# AlpA and a Nanobody, Replacement by Replacement

The target was the Prophage CP4-57 regulatory protein, AlpA, from Enterobacterales, a small regulator of transcription; the chain used may be one domain of it: MHGEITEKLLRINDVLRIIPVGKSTFYAWVQEGKAPQPIRFGSRCSMWRYSDIEAFIAAHTNNEGGCHE

The binder was a nanobody, a single antibody domain that reaches its target mainly through three loops, CDR1 to CDR3. It began as: QVQLQESGGGLVQAGGSLRLSCAASGRTSNIVDMGWFRKAPGKEREFVAAIFWRIDITYYADSVKGRFAFSRDNAKNTVYLQMNSLKPEDTAVYYCVALQFKLYSPSYFSFEDYWGQGTQVTVSS

Computed backbone of the complex, before any changes:
Amino acid sequence: MHGEITEKLLRINDVLRIIPVGKSTFYAWVQEGKAPQPIRFGSRCSMWRYSDIEAFIAAHTNNEGGCHE
Amino acid sequence: QVQLQESGGGLVQAGGSLRLSCAASGRTSNIVDMGWFRKAPGKEREFVAAIFWRIDITYYADSVKGRFAFSRDNAKNTVYLQMNSLKPEDTAVYYCVALQFKLYSPSYFSFEDYWGQGTQVTVSS
Repeated sequence: MHGEITEKLLRINDVLRIIPVGKSTFYAWVQEGKAPQPIRFGSRCSMWRYSDIEAFIAAHTNNEGGCHE
Repeated sequence: QVQLQESGGGLVQAGGSLRLSCAASGRTSNIVDMGWFRKAPGKEREFVAAIFWRIDITYYADSVKGRFAFSRDNAKNTVYLQMNSLKPEDTAVYYCVALQFKLYSPSYFSFEDYWGQGTQVTVSS
């Protein structure tokens, strides 16, 4: 069932496809508090909420409205 | 620099359909998100629909769910908005927006938005 966006969970490789940086760079951002903390399922699986990734992007968007450059 | 070209707007009767297109050109590497906003007279700009470019996840404003369908053509850097069951309240200028990731140094990054010039959609009752 196609539901609301807020329940989609992403693994690290999905996140890195959206935000094209190296894995170590993204995890450094997580450690620094710049990027959202993952949700852990058991001891082995880290995932991110789709809404947390959207919020991260929004927080780091240089937005003046209208034509930009 | 990213340039966005919208097309497909026009006049249509209520209940009708239109398909908007937006083609991206220029330096299109690292586009992470593309989507549509709309601006109606006397209203603030409103989010309509978007896609995370690389993982094919589409999301919609509640006001258009079930009526609008977003799609893309990866080979052409083009997104589409199929608008069905149109209502007079859908009348607006529709803007295509692209979001590009930029990394300046290991410590500094940003997401930059680029906007098209807009295409008018008018739905008569």

Both chains were numbered sequentially from their first residue. All structures and binding effects here were computed from models, and none has been tested at the bench.

In the starting model, CDR2 lay over one side of the site. Its Phe52 sat against the target's Ile18, Tyr50, Glu54 and Ile57, Arg54 lay along Arg17, Ile55 met Arg17 and Ile18, and Tyr59 hydrogen-bonded to Glu54. CDR3 covered the other side. There Phe101 met the target's Ile19, Pro20 and Val21, Leu103 met Trp29, and Phe109 and Phe111 shared Phe56 and His60. The site was thus largely greasy and aromatic, with charged residues among the greasy ones.

In each round, replacements were made on the best design so far, which I'll call the parent.

## Round 1: p.Pro106Ser

Pro106, in the binder's CDR3, made only a glancing contact with the target's Trp29. The replacement put a small polar serine there. The grip of the p.Pro106Ser variant on the target was predicted to loosen, so the starting design remained the parent. The variant's pose was too uncertain to read contacts from, and the parent's slight contact doesn't explain the loss.

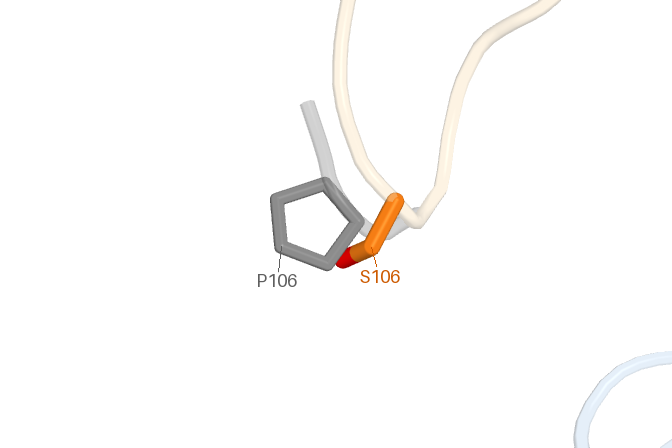
Close-up of p.Pro106Ser, with the old side chain in gray and the new one in orange; target residues would be blue, but none is close enough to be drawn. In every panel, a dashed line is a polar contact in that particular model; the discussion ignores those that don't recur across predictions.

## Round 2: p.Leu99Val

Leu99 in CDR3 lightly brushed Ile57 and Thr61 of the target. Valine is also greasy, but slightly smaller. p.Leu99Val was predicted to leave the binder's hold about as it was, and the parent was kept. Valine made the same light contacts, while the binder's Asp113 now also met Thr61. Trimming a side chain that contributed so little probably cost little.

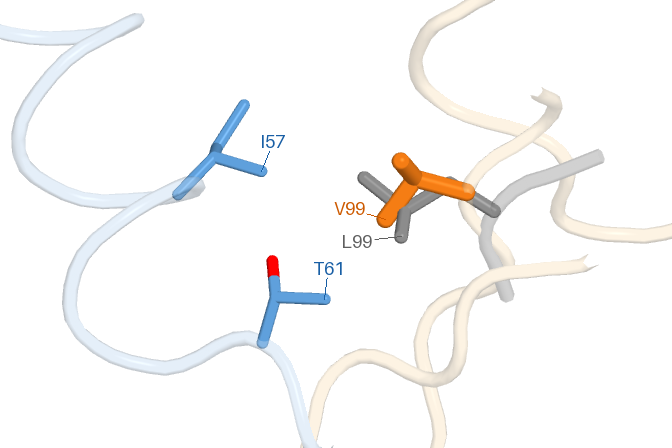
Close-up of p.Leu99Val with the target's Ile57 and Thr61.

## Round 3: p.Phe52Tyr/p.Arg54Trp

Both replacements fell in CDR2. Phe52 rested against the target's Ile18, Tyr50, Glu54 and Ile57, and Arg54 lay along Arg17. With p.Phe52Tyr/p.Arg54Trp applied, binding was presumably reduced, and the parent stayed. No reliable pose emerged. Tyrosine's hydroxyl may have suited the greasy part of Phe52's surroundings poorly, but the bulky tryptophan could equally be to blame.

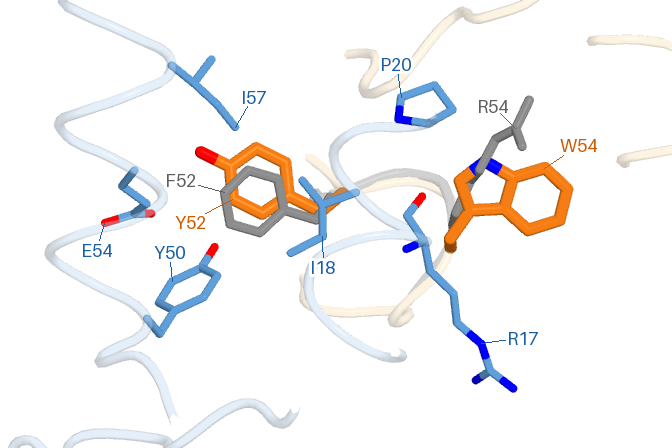
Close-up of p.Phe52Tyr/p.Arg54Trp with the target's Arg17, Ile18, Pro20, Tyr50, Glu54 and Ile57.

## Round 4: p.Ile55Lys/p.Ser107Thr

Ile55 in CDR2 sat against the target's Arg17 and Ile18. Ser107 in CDR3 used its backbone to hydrogen-bond to Lys34. The pair p.Ile55Lys/p.Ser107Thr likely made a much looser binder than the parent, which was retained. The new contacts couldn't be modelled with confidence. Lysine would have brought a positive charge towards Arg17, also positive, a plausible cause of trouble, though the threonine's share is unknown.

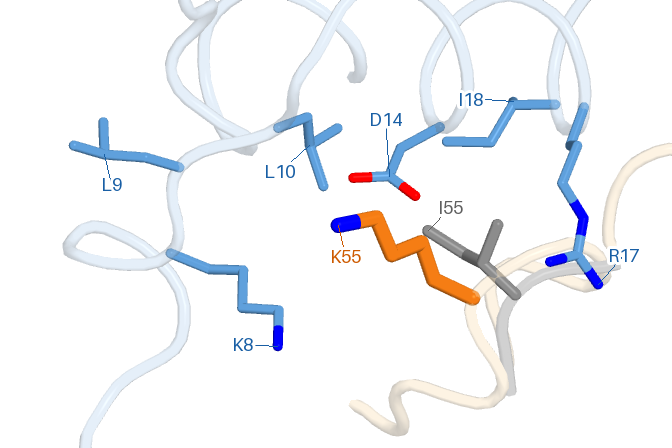
Close-up of p.Ile55Lys, laid onto the parent's pose, with the target's Lys8, Leu9, Leu10, Asp14, Arg17 and Ile18.

## Round 5: p.Arg54Gln/p.Tyr114Lys

This round returned to Arg54, lying along the target's Arg17, and also changed Tyr114, a CDR3 residue with no steady contact. The grip of the p.Arg54Gln/p.Tyr114Lys variant was predicted to loosen, and the parent went forward unchanged. Again the pose was unreliable. Glutamine is shorter than arginine and may have covered Arg17 less well, but the lysine at 114 can't be ruled out as the cause.

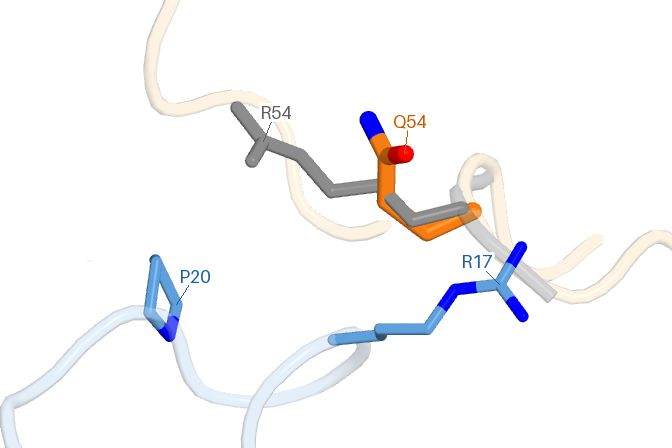
Close-up of p.Arg54Gln with the target's Arg17 and Pro20.

## Round 6: p.Phe52Gln/p.Phe111Gln

Here two aromatic residues became glutamine. Phe52 had the contacts described in round 3. Phe111 in CDR3 touched the target's Ile19, Phe56, Ile57, His60 and Thr61, while its backbone paired with the backbones of His60 and Asn62. p.Phe52Gln/p.Phe111Gln was predicted to leave the hold far looser than the parent's, so the parent stood. No trustworthy contacts were modelled. Polar side chains probably made poor substitutes on such greasy surfaces, but the two losses can't be separated.

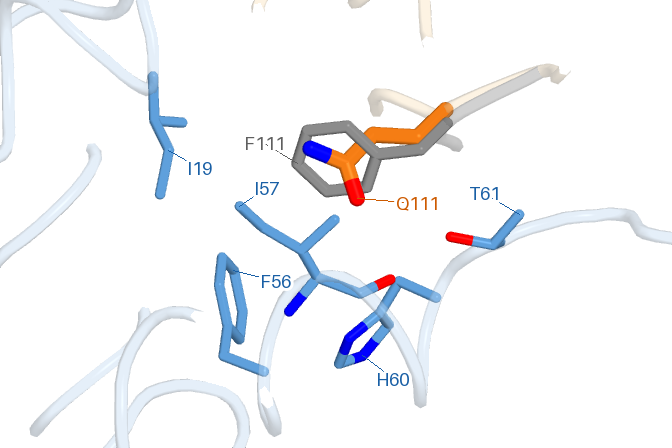
Close-up of p.Phe111Gln, laid onto the parent's pose, with the target's Ile19, Phe56, Ile57, His60 and Thr61.

## Round 7: p.Leu103Asp

Leu103 in CDR3 rested against the target's Trp29. The replacement offered that aromatic ring a short, negatively charged aspartate. With p.Leu103Asp applied, binding was presumably reduced, and the parent was kept. The variant's pose was uncertain, but this replacement came alone, so the loss belongs to it. A charged group was probably a poor exchange for a greasy one against tryptophan.

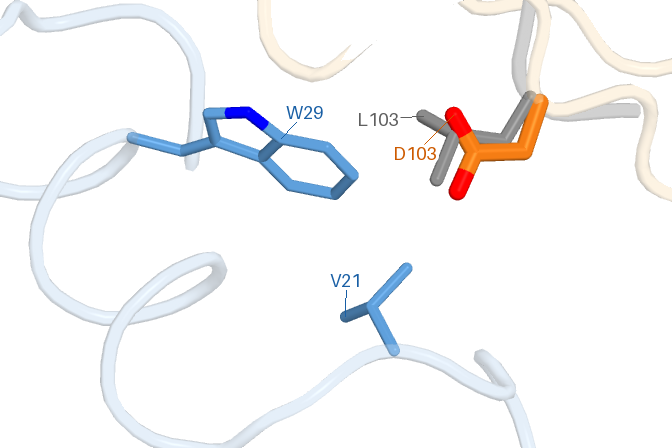
Close-up of p.Leu103Asp with the target's Val21 and Trp29.

## Round 8: p.Leu103Phe/p.Ser110Tyr

Leu103 came up again, this time to become phenylalanine. Alongside it, Ser110, which only grazed the target's His60 and Asn62, became tyrosine. The pair p.Leu103Phe/p.Ser110Tyr likely made a tighter binder than the parent, and so became the new parent. Phe103 now touched Val21 as well as Trp29, and Tyr110 settled against Asn62, although Ser107 lost its backbone hydrogen bond to Lys34. The larger aromatic side chains probably covered more of the target; their separate shares are unknown.

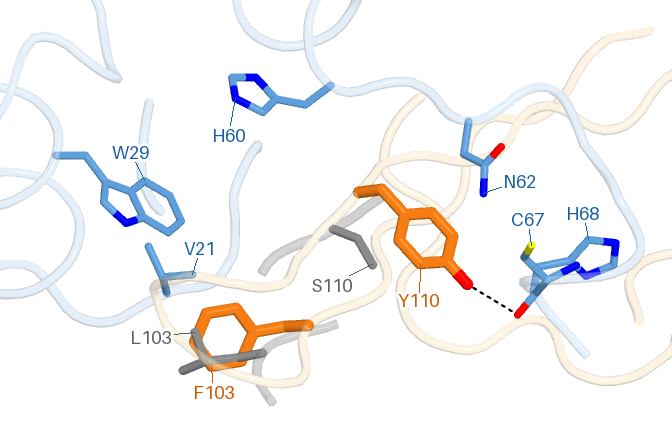
Close-up of p.Leu103Phe/p.Ser110Tyr with the target's Val21, Trp29, His60, Asn62, Cys67 and His68.

## Round 9: p.Asp113Lys

Asp113, near the end of CDR3, lay against the target's Asn63. The replacement reversed its charge and lengthened it. The grip of the p.Asp113Lys variant was predicted to tighten, and it became the parent. Lys113 reached Thr61, and its backbone paired with that of Asn62. In exchange, Arg54 lost a backbone hydrogen bond to Arg17, and Phe111 lost its contact with Phe56. The new backbone pairing may have outweighed those losses.

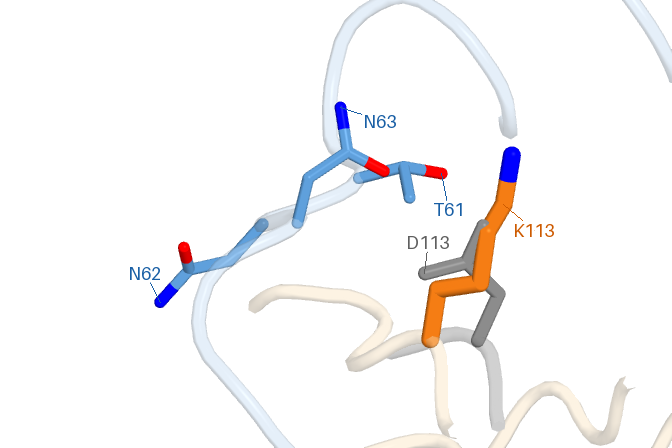
Close-up of p.Asp113Lys with the target's Thr61, Asn62 and Asn63.

## Round 10: p.Asp33Glu

Asp33 in CDR1 had no steady contact with the target. Glutamate keeps the negative charge on a slightly longer side chain. p.Asp33Glu was predicted to leave the hold tighter than the parent's, and it was carried forward. Glu33 now rested against the target's Met1, while Phe52 gave up Ile57. The extra length probably allowed the new contact.

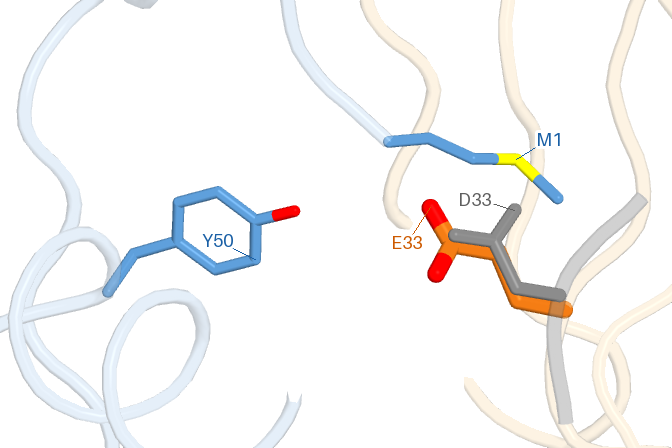
Close-up of p.Asp33Glu with the target's Met1 and Tyr50.

## Round 11: p.Glu33Leu/p.Met34Trp

The new Glu33 was tested at once, together with its neighbor Met34, which touched the target's Met1 only lightly. With p.Glu33Leu/p.Met34Trp applied, binding was presumably reduced, and the parent kept its place. Neither new residue held a steady contact, and Ile55 lost its contact with the target's Asp14. Losing Glu33's contact with Met1 may have mattered, though the bulky Trp34 may have contributed.

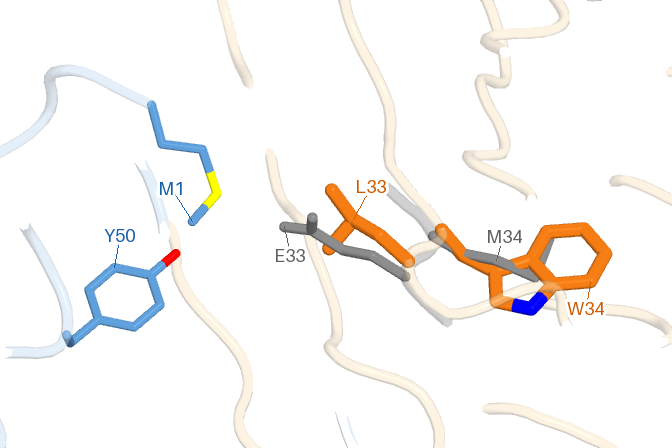
Close-up of p.Glu33Leu/p.Met34Trp with the target's Met1 and Tyr50.

## Round 12: p.Glu33Met/p.Thr58Trp

Glu33, still against the target's Met1, became methionine, and Thr58 in CDR2, which had no steady contact, became tryptophan. The pair likely made a looser binder than the parent, which was kept. Neither new side chain found a steady partner. Phe52 regained Ile57, but Ile55 again lost Asp14. As in round 11, a greasy residue at 33 didn't keep glutamate's contact, a possible reason for the loss.

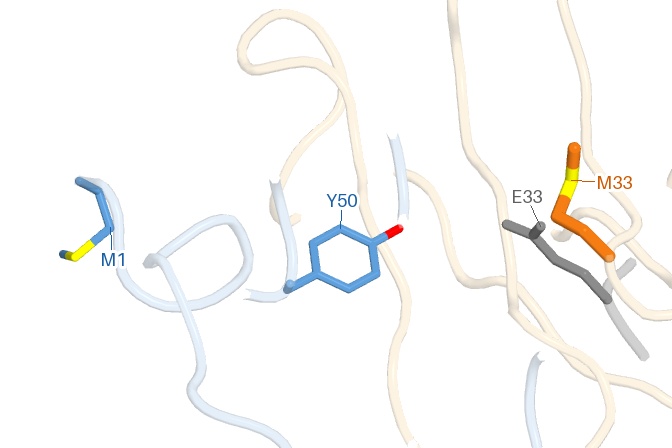
Close-up of p.Glu33Met with the target's Met1 and Tyr50.

## Round 13: p.Tyr59Lys/p.Pro106Ser

Tyr59 in CDR2 sat against the target's Ile5 and Tyr50 and hydrogen-bonded to Tyr50 and Glu54. Pro106 returned as well, its backbone now hydrogen-bonded to Trp29 and Lys34. The grip of the p.Tyr59Lys/p.Pro106Ser variant was predicted to tighten, and it became the parent. Lys59 kept Ile5 and formed a salt bridge with Glu54; Ser106 preserved both backbone hydrogen bonds. The opposite charges probably helped, but serine's share is unclear, since it had lost alone in round 1 on a different parent.

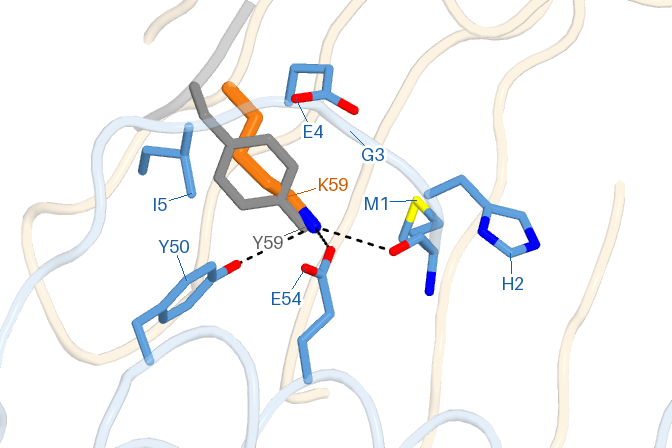
Close-up of p.Tyr59Lys with the target's Met1, His2, Gly3, Glu4, Ile5, Tyr50 and Glu54.

## Round 14: p.Phe101Tyr/p.Tyr110Phe

These two CDR3 replacements traded in opposite directions, one adding a hydroxyl and the other removing one. Phe101 touched the target's Ile19, Pro20 and Val21; Tyr110 lay against Asn62. p.Phe101Tyr/p.Tyr110Phe was predicted to leave the hold far looser, so the parent remained. Tyr101 kept only Pro20, Phe110 still met Asn62, and Phe103 lost Thr25. The added hydroxyl may have fitted poorly in Phe101's greasy surroundings, though the pair was never split.

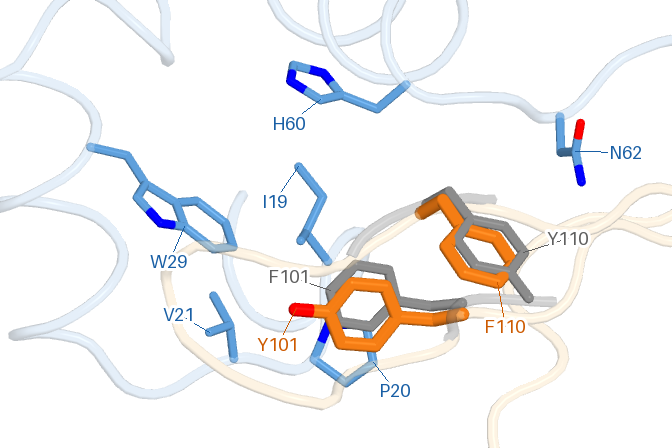
Close-up of p.Phe101Tyr/p.Tyr110Phe with the target's Ile19, Pro20, Val21, Trp29, His60 and Asn62.

## Round 15: p.Ser107Arg

Ser107 in CDR3 now had only a faint contact with the target's Lys34. The replacement was long and positively charged. With p.Ser107Arg applied, binding was presumably maintained, and the parent was kept. Arg107 touched Lys34 just as faintly, so the like charges probably had little influence on each other.

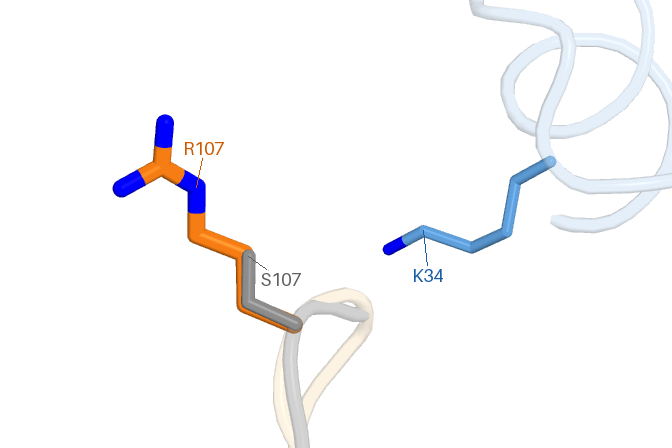
Close-up of p.Ser107Arg with the target's Lys34.

## Round 16: p.Phe52Pro/p.Phe109Leu

Phe52 lay against the target's Ile18 and Tyr50, and Phe109 in CDR3 against Trp29, Phe56 and His60. The pair p.Phe52Pro/p.Phe109Leu likely made a far looser binder than the parent, which stood. The pose was unreliable. Both replacements gave up an aromatic ring, which probably weakened the contact with this aromatic site, but neither was tested alone.

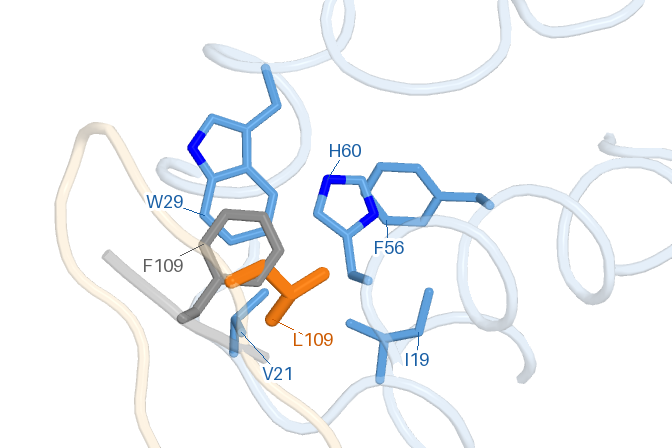
Close-up of p.Phe109Leu with the target's Ile19, Val21, Trp29, Phe56 and His60.

## The final design

The best design overall was the one from round 13, predicted to bind far more tightly than the start: QVQLQESGGGLVQAGGSLRLSCAASGRTSNIVEMGWFRKAPGKEREFVAAIFWRIDITKYADSVKGRFAFSRDNAKNTVYLQMNSLKPEDTAVYYCVALQFKFYSSSYFYFEKYWGQGTQVTVSS

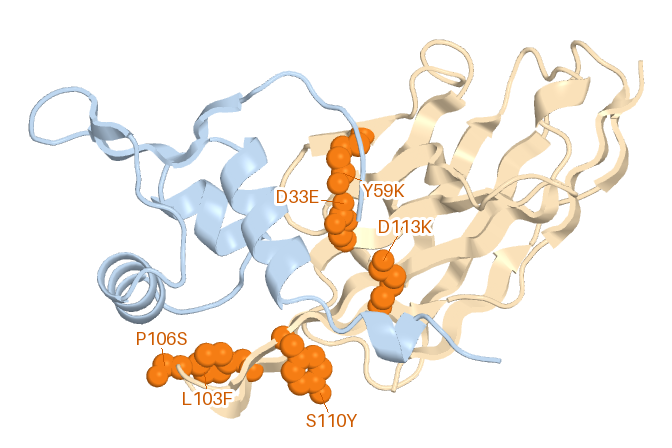
The whole final complex, with the target in pale blue, the binder in pale orange, and the side chains that differ from the start as orange spheres.

It carried Glu33, Lys59, Phe103, Ser106, Tyr110 and Lys113, and its interface was modelled with confidence.

## What this target wants from a binder

The predictions favor an aromatic core. Phe52 belongs against Ile18 and Tyr50, Phe101 against Ile19 to Val21, Phe109 against Trp29, Phe56 and His60, and Phe111 against Ile19, Ile57, His60 and Thr61. Every replacement tried at these four positions lost, though always alongside another. At 103, phenylalanine against Val21 and Trp29 looks favorable, though it arrived with Tyr110; aspartate, tested alone, is one to avoid.

Around that core, charge and length matter. Glutamate at 33 and lysine at 113 each improved the prediction alone. Lysine at 59 suits Glu54, although serine at 106 came with it. At 55, keep the greasy isoleucine: lysine near Arg17 accompanied a large loss, as part of a pair. Arginine at 54 is the safer choice, since tryptophan and glutamine both lost, again in pairs.

Positions 99 and 107 look more forgiving, as valine and arginine, each tested alone, changed little. Effort there is predicted to matter less than protecting the aromatic core and placing charges where the target can answer them.